Researcher: The target is D-ribose pyranase from Lactobacillus johnsonii: MKKTGVMNSNISRVIADMGHMDWLGVGDAGTPVPAETEKIDLSVRPGLPSFIDVLEEVLKELEVQKMYIAEEIKTENPKQLEAIKRTVPNVEIEFIPHSELKKDLKSSKAFIRTGEETPYSNVILESGVVF

The starting antibody Fv, numbered sequentially along each chain, is: VH: EVQLVESGGGLVQPGGSLRLSCAASGFTFSDYDMNWVRQAPGKGLEWVGQIQSKRQGGTTHYAESVKGRFTISRDDSKNSLYLQMNSLKTEDTAVYYCARTDPGKGYSLGYWGQGTTVTVSS VL: DIVMTQTPLSLSVTPGQPASISCKSSQSLLAPRGRYLLNWVLQKPGQSPQRLIYEASKRDSGVPDRFSGSGSGTDFTLKISRVEAEDVGVYYCMQNSKGFTFGQGTKLEIK

Modeller: All structures and binding effects here are inferred by computation, not measured.

Researcher: What does heavy Gln50Met with light Pro32Leu do in the first round?

Modeller: Predicted binding is greatly reduced. In the parent, heavy Gln50 in CDR-H2 rests against the target's terminal Phe131, and light Pro32 in CDR-L1 against target Asp22 and Trp23. The variant cannot be placed reliably, so its contacts are unknown, and neither change can be blamed alone.

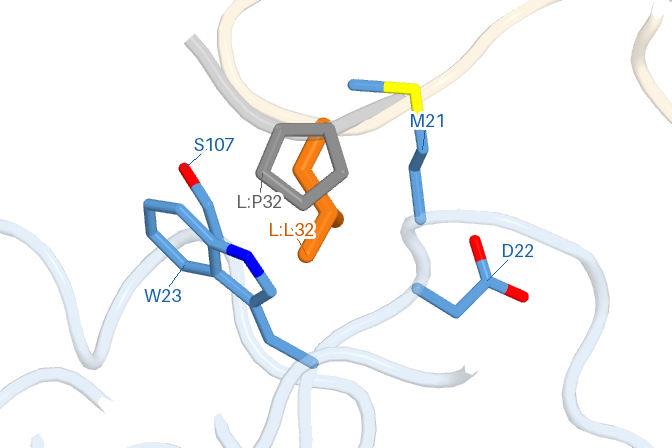
Light Pro32Leu near target Asp22 and Trp23, with the old side chain gray, the new one orange and target residues blue. Each close-up shows one of several predicted models, with close polar atoms joined by dashes; the discussion ignores those that don't recur across predictions.

Researcher: And light Gly99Lys, in CDR-L3?

Modeller: It underperforms in silico, so the starting design remains the parent. Light Gly99 makes a backbone hydrogen bond to target Val130. Such a close approach may leave little room for a side chain, though there is no dependable model of the lysine complex.

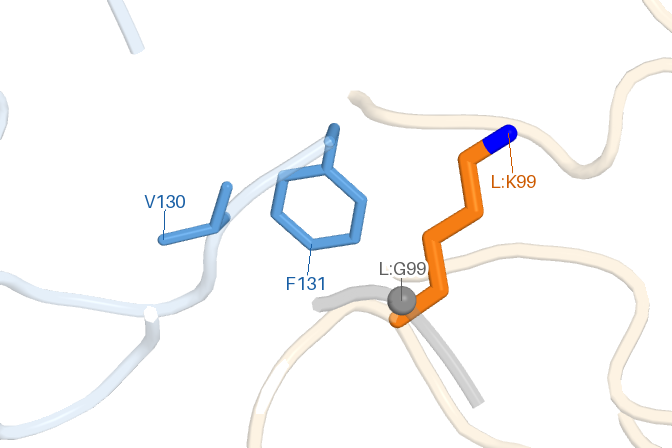
Light Gly99Lys beside target Val130 and Phe131.

Researcher: What about light Ser97Gly in the same loop?

Modeller: The predicted effect is positive, and this becomes the parent. The backbone hydrogen bond to target His20 persists. Light Ala31 now meets target Met21, and light Arg33 reaches target Tyr68 and Glu94, while light Pro32 leaves target Asp22 and light Lys98 leaves target Asp17 and Gly19. The benefit may come from the loops settling differently.

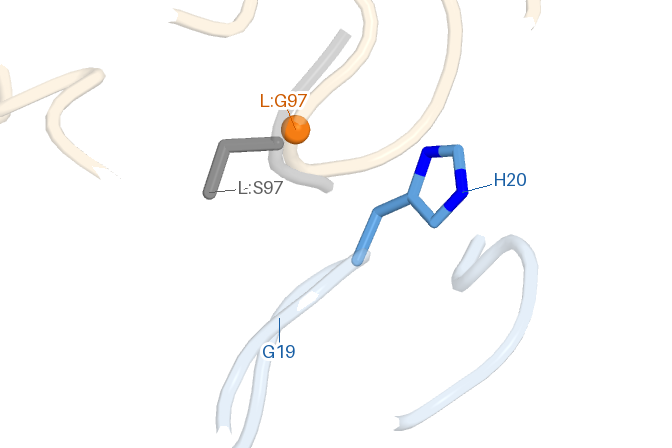
Light Ser97Gly beside target Gly19 and His20.

Researcher: How does heavy Gln52Arg with light Gly97Tyr fare?

Modeller: The pair outperforms the parent in silico and is carried forward. Heavy Gln52 has no consistent partner, whereas arginine lies against target Phe131. Light Tyr97 keeps the backbone bond, covers target Gly19 and Asp22, and hydrogen-bonds to that aspartate. The contacts lost in the previous round return. A ring with a hydroxyl plausibly suits this partly polar patch, but either change could supply the gain.

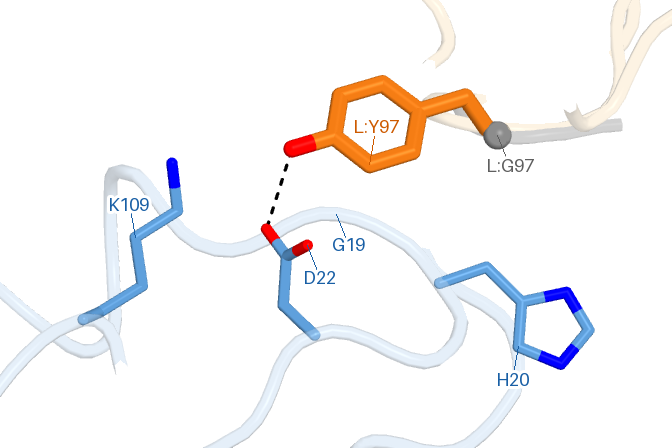
Light Gly97Tyr with target Gly19, His20, Asp22 and Lys109.

Researcher: What happens with heavy Arg52Lys?

Modeller: Predicted binding is essentially unchanged, and arginine stays. Lysine trades contact with target Phe131 for a hydrogen bond to the target's Gly128 backbone. Heavy Trp47, Gln50 and His61 also lose that phenylalanine, but new heavy-chain contacts with target Glu63, Gln65 and Val130 may compensate.

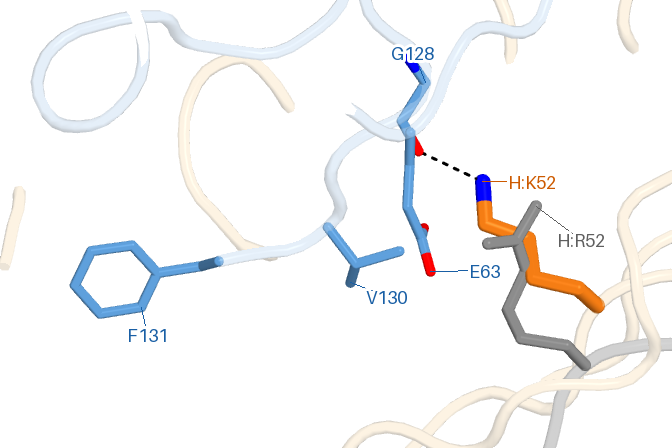
Heavy Arg52Lys with target Glu63, Gly128, Val130 and Phe131.

Researcher: And light Tyr97Asn/Lys98Arg?

Modeller: The calculation strongly disfavors it. Asparagine keeps the backbone bond to target His20 but lacks tyrosine's contacts with target Gly19 and Asp22. Arginine gives up lysine's salt bridge to target Asp17, instead bonding to the target backbone at Ala16 and Met18 and touching Val130. Either loss could matter.

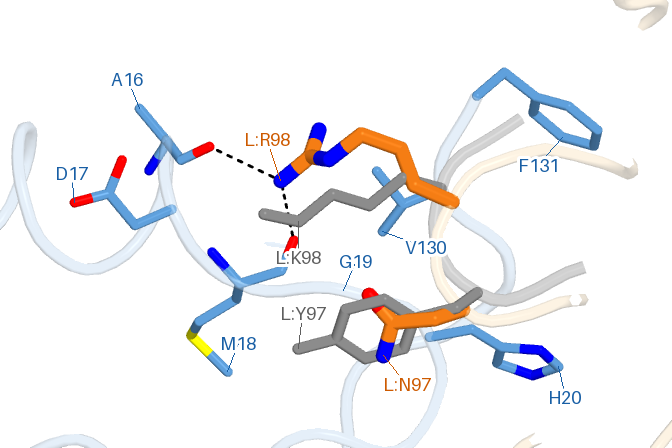
Light Tyr97Asn/Lys98Arg near target Ala16 through His20 and Val130.

Researcher: What does light Phe100Tyr do?

Modeller: It is predicted to be harmless, with no clear gain, so the parent stands. Either ring in this CDR-L3 position sits against target Val129 and Phe131, and the added hydroxyl finds no hydrogen-bond partner on the target.

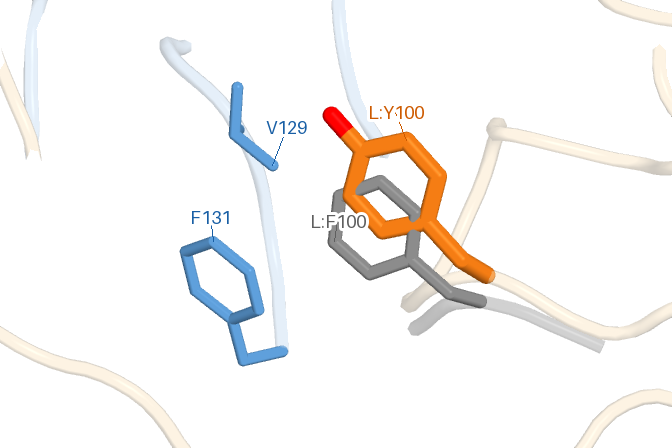
Light Phe100Tyr beside target Val129 and Phe131.

Researcher: How about light Pro32Thr?

Modeller: The predicted effect is strongly negative. Proline rests against target Asp22, Trp23 and Ser107. Threonine adds hydrogen bonds to target Asp22 and the Trp23 backbone but loses the packing against that tryptophan, and contacts elsewhere with target Met21, Tyr68 and Phe131 drop away. Proline's rigid ring may hold a loop shape that extra hydrogen bonds cannot replace.

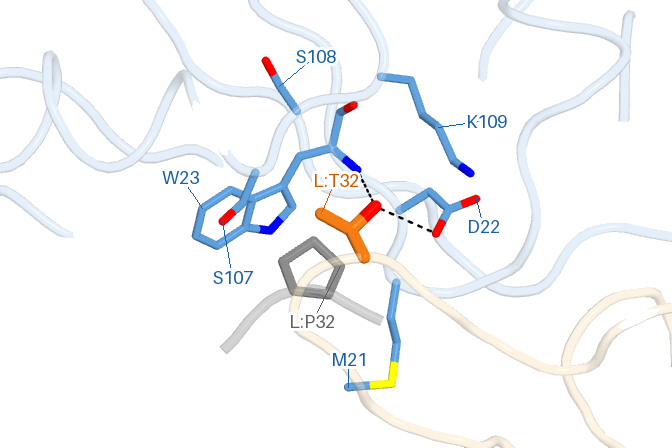
Light Pro32Thr near target Asp22, Trp23 and Ser107.

Researcher: And light Gly99Glu?

Modeller: It is predicted to be very harmful. The backbone bond to target Val130 survives and glutamate touches target Phe131, but heavy Arg52 loses that ring, and heavy Tyr107 and light Ala31 lose target Met21. With both charges disfavored here, I infer a need for glycine's small size or backbone freedom.

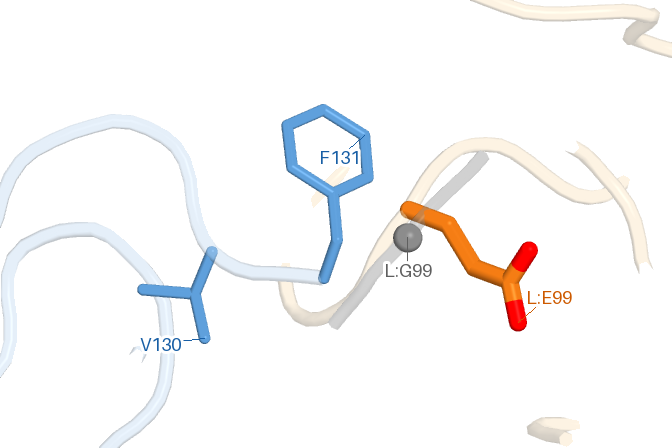
Light Gly99Glu beside target Val130 and Phe131.

Researcher: What comes of heavy Arg52Tyr?

Modeller: Predicted binding is reduced. Where arginine contacts target Phe131, tyrosine lies against target Glu63 and Val129 and bonds to the latter's backbone. Meanwhile light Ala31 leaves target Met21, and light Arg33 loses its salt bridge to target Glu94. Those losses may outweigh the local gains.

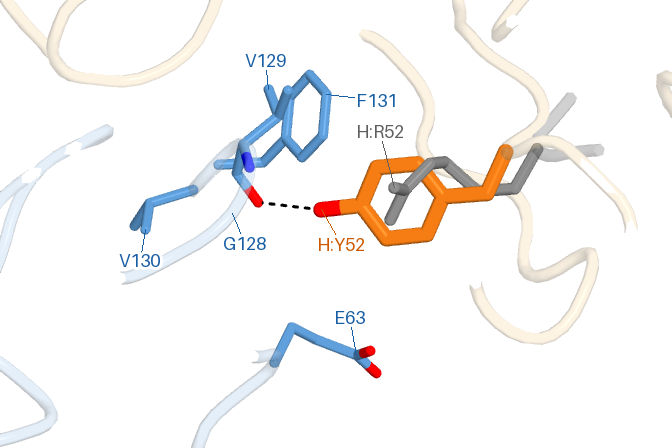
Heavy Arg52Tyr near target Glu63, Val129 and Phe131.

Researcher: How does light Pro32Ile do?

Modeller: It underperforms in silico by a wide margin. Isoleucine keeps target Trp23 and Ser107 and exchanges Asp22 for Met21, so a nonpolar surface alone seems insufficient. As with threonine, light Ala31, light Arg33 and heavy Arg52 lose packing contacts, which again suggests that proline shapes the loop.

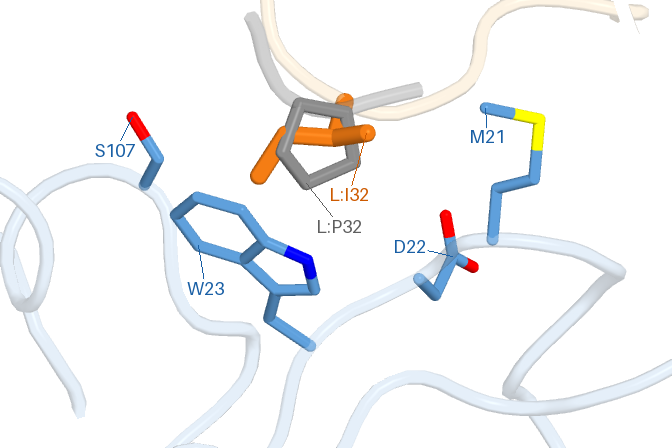
Light Pro32Ile with target Met21, Asp22, Trp23 and Ser107.

Researcher: What about light Arg35Val/Tyr97Gln?

Modeller: Predicted binding is sharply reduced. In the parent, light Arg35 in CDR-L1 touches target Met21 and forms a salt bridge with target Glu126. Valine cannot supply that charge, and glutamine lacks the ring that covers target Gly19 and Asp22. No trustworthy arrangement emerges for the variant, and the two effects cannot be separated.

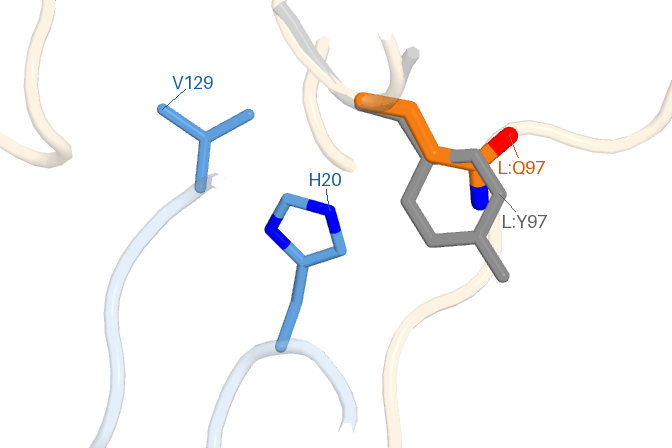
Light Tyr97Gln near target His20 and Val129, with the old binder laid onto the new pose.

Researcher: And light Pro32Ile/Gly99Lys together?

Modeller: The combination is heavily disfavored by the calculation, in keeping with each change's earlier setback. Its placement is too uncertain to tell whether the packing against target Trp23 or the backbone bond to target Val130 survives.

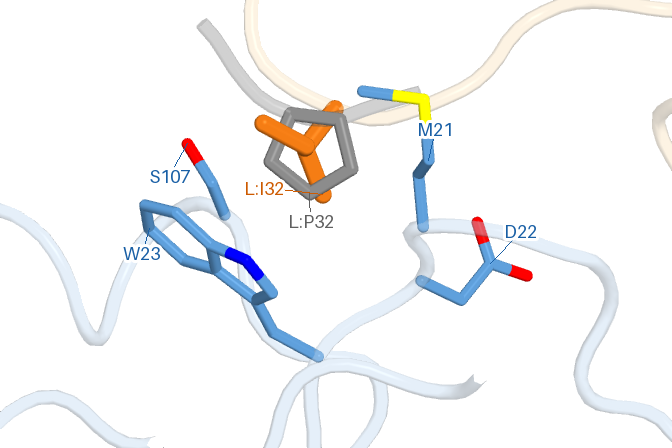
Light Pro32Ile near target Met21, Asp22, Trp23 and Ser107.

Researcher: What does light Tyr97Arg do?

Modeller: Its predicted effect is large and negative. Arginine retains the backbone bond to target His20 and forms a salt bridge with target Asp22, but loses tyrosine's packing and brings a positive charge near target Lys109. Repulsion and lost packing probably cost more than the salt bridge returns.

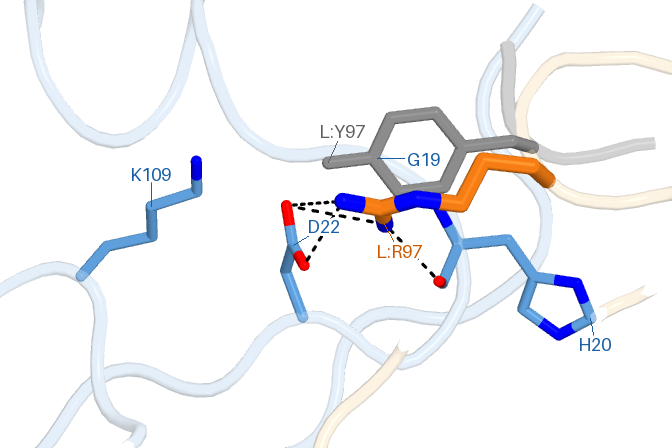
Light Tyr97Arg with target Gly19, His20, Asp22 and Lys109.

Researcher: How about heavy Gln56Asn with light Leu30Ala?

Modeller: Predicted binding is improved, and both changes enter the parent. In CDR-H2, heavy Gln56 has no lasting contact and asparagine only grazes target Glu63. In CDR-L1, light position 30 just brushes target Asp22 before and after, while light Pro32 loses its contact with that residue. These contacts do not explain the gain.

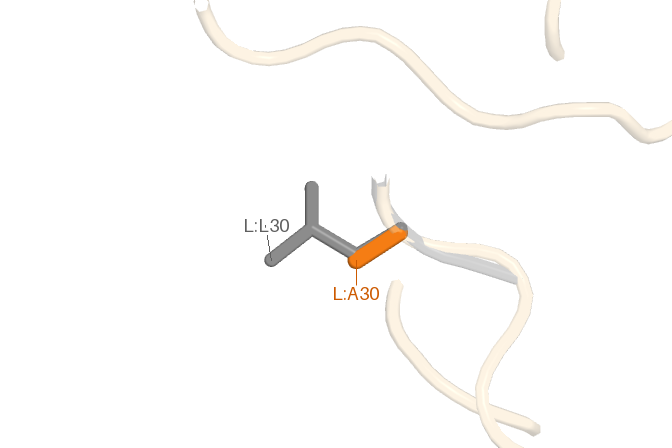
Light Leu30Ala, with no target residue close enough to be drawn.

Researcher: And heavy Tyr107Asp, in CDR-H3?

Modeller: The predicted effect is about neutral, and tyrosine stays. It contacts target His20, Met21, Gln65 and Val129, with a hydrogen bond to Gln65. Aspartate keeps only target His20 and Val129 but hydrogen-bonds to the histidine, which may offset the lost ring.

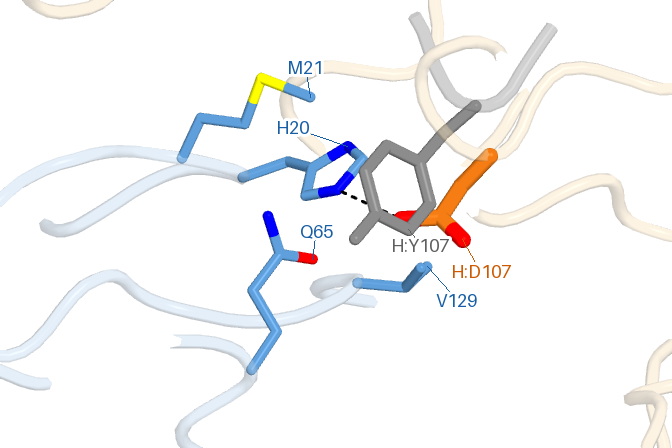
Heavy Tyr107Asp with target His20, Met21, Gln65 and Val129.

Researcher: What happens with light Leu37Ala, in CDR-L1?

Modeller: It is predicted to be helpful and is carried forward. Leucine presses against target Met21, whereas alanine scarcely reaches that residue or target His20. Heavy Tyr107 loses target Met21 and its bond to target Gln65, but heavy Arg52 gains a bond to the target's Val129 backbone, and light Lys98 meets target Val130. The smaller side chain may let the binder settle toward the target's tail.

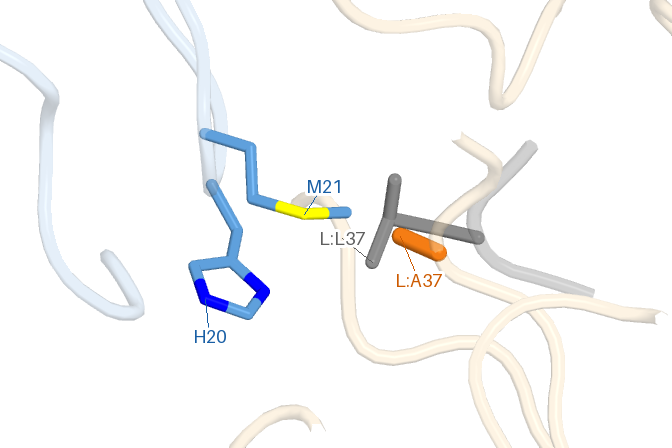
Light Leu37Ala beside target His20 and Met21.

Researcher: What about light Tyr97Asp?

Modeller: It underperforms the parent in silico. Aspartate keeps contact with target Gly19 and the backbone bond to target His20, but replaces tyrosine's hydrogen bond to target Asp22 with a nearby like charge. That repulsion and the missing ring are plausible causes.

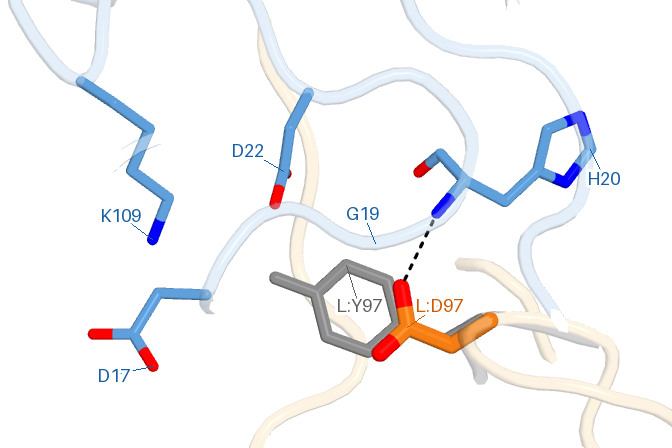
Light Tyr97Asp near target Gly19, His20, Asp22 and Lys109.

Researcher: And heavy Arg52Tyr on the current parent?

Modeller: Predicted binding is roughly unchanged, so arginine is retained. Tyrosine loses the salt bridge to target Glu63 but preserves the contact with target Phe131 and the bond to the Val129 backbone. Unlike in its earlier round, no light-chain contacts are lost, suggesting that its effect depends on the surrounding design.

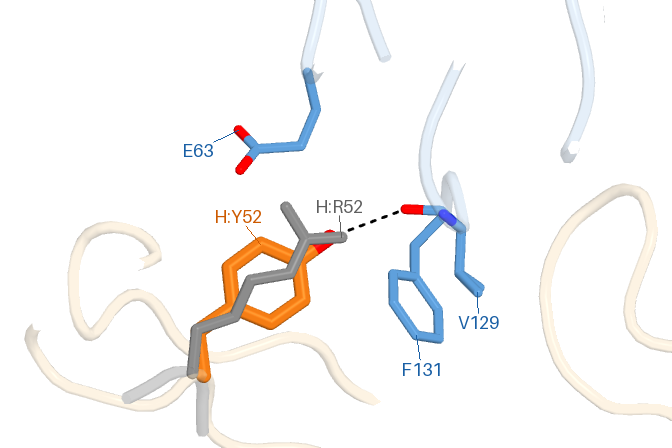
Heavy Arg52Tyr with target Glu63, Val129 and Phe131.

Researcher: Which design is best overall?

Modeller: The one carrying heavy Gln52Arg/Gln56Asn and light Leu30Ala/Leu37Ala/Ser97Tyr. It far outperforms the start in silico, and its interface is modelled with confidence. Its sequence is: VH: EVQLVESGGGLVQPGGSLRLSCAASGFTFSDYDMNWVRQAPGKGLEWVGQIRSKRNGGTTHYAESVKGRFTISRDDSKNSLYLQMNSLKTEDTAVYYCARTDPGKGYSLGYWGQGTTVTVSS VL: DIVMTQTPLSLSVTPGQPASISCKSSQSLAAPRGRYALNWVLQKPGQSPQRLIYEASKRDSGVPDRFSGSGSGTDFTLKISRVEAEDVGVYYCMQNYKGFTFGQGTKLEIK

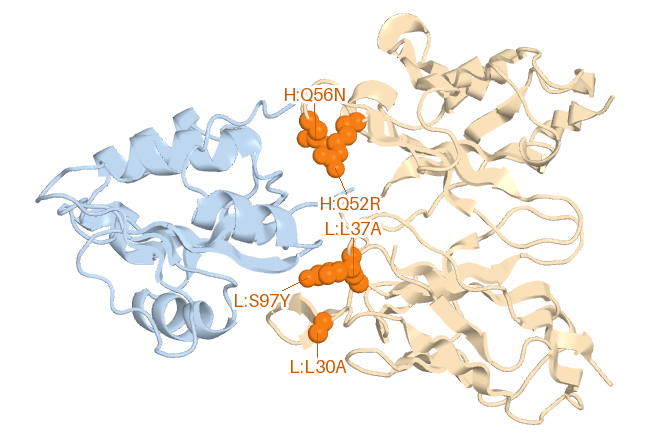
The whole final complex, with the target pale blue, the binder pale orange and side chains that differ from the start as orange spheres.

Researcher: What does this target want from a binder?

Modeller: The predictions favor holding two regions together: the target's stretch from Gly19 to Trp23, and its tail from Val129 to Phe131. CDR-L3 spans them through backbone hydrogen bonds to target His20 and Val130. Tyrosine is preferred at light 97, where it can pack and hydrogen-bond without placing a charge near target Asp22 and Lys109. Glycine at light 99 and proline at light 32 are favored over every replacement tried, probably for loop shape and fit.

In the model, heavy Trp47, Gln50, Arg52 and His61 and light Phe100 surround target Phe131. Light Arg33 pairs with target Glu94 and Asp104, and light Arg35 with target Glu126, so positive side chains appear to suit those sites, though neither is tested alone. Alanine is favored over leucine at light 37, while heavy Asn56 and light Ala30 are supported only as a pair. There is latitude for tyrosine at light 100, aspartate at heavy 107 and lysine at heavy 52, where tolerance of tyrosine depends on the parent.

The predictions argue against either charge at light 97 or 99, against replacing light Pro32, and against accepting a new hydrogen bond or salt bridge as progress without checking what packing is lost across the interface.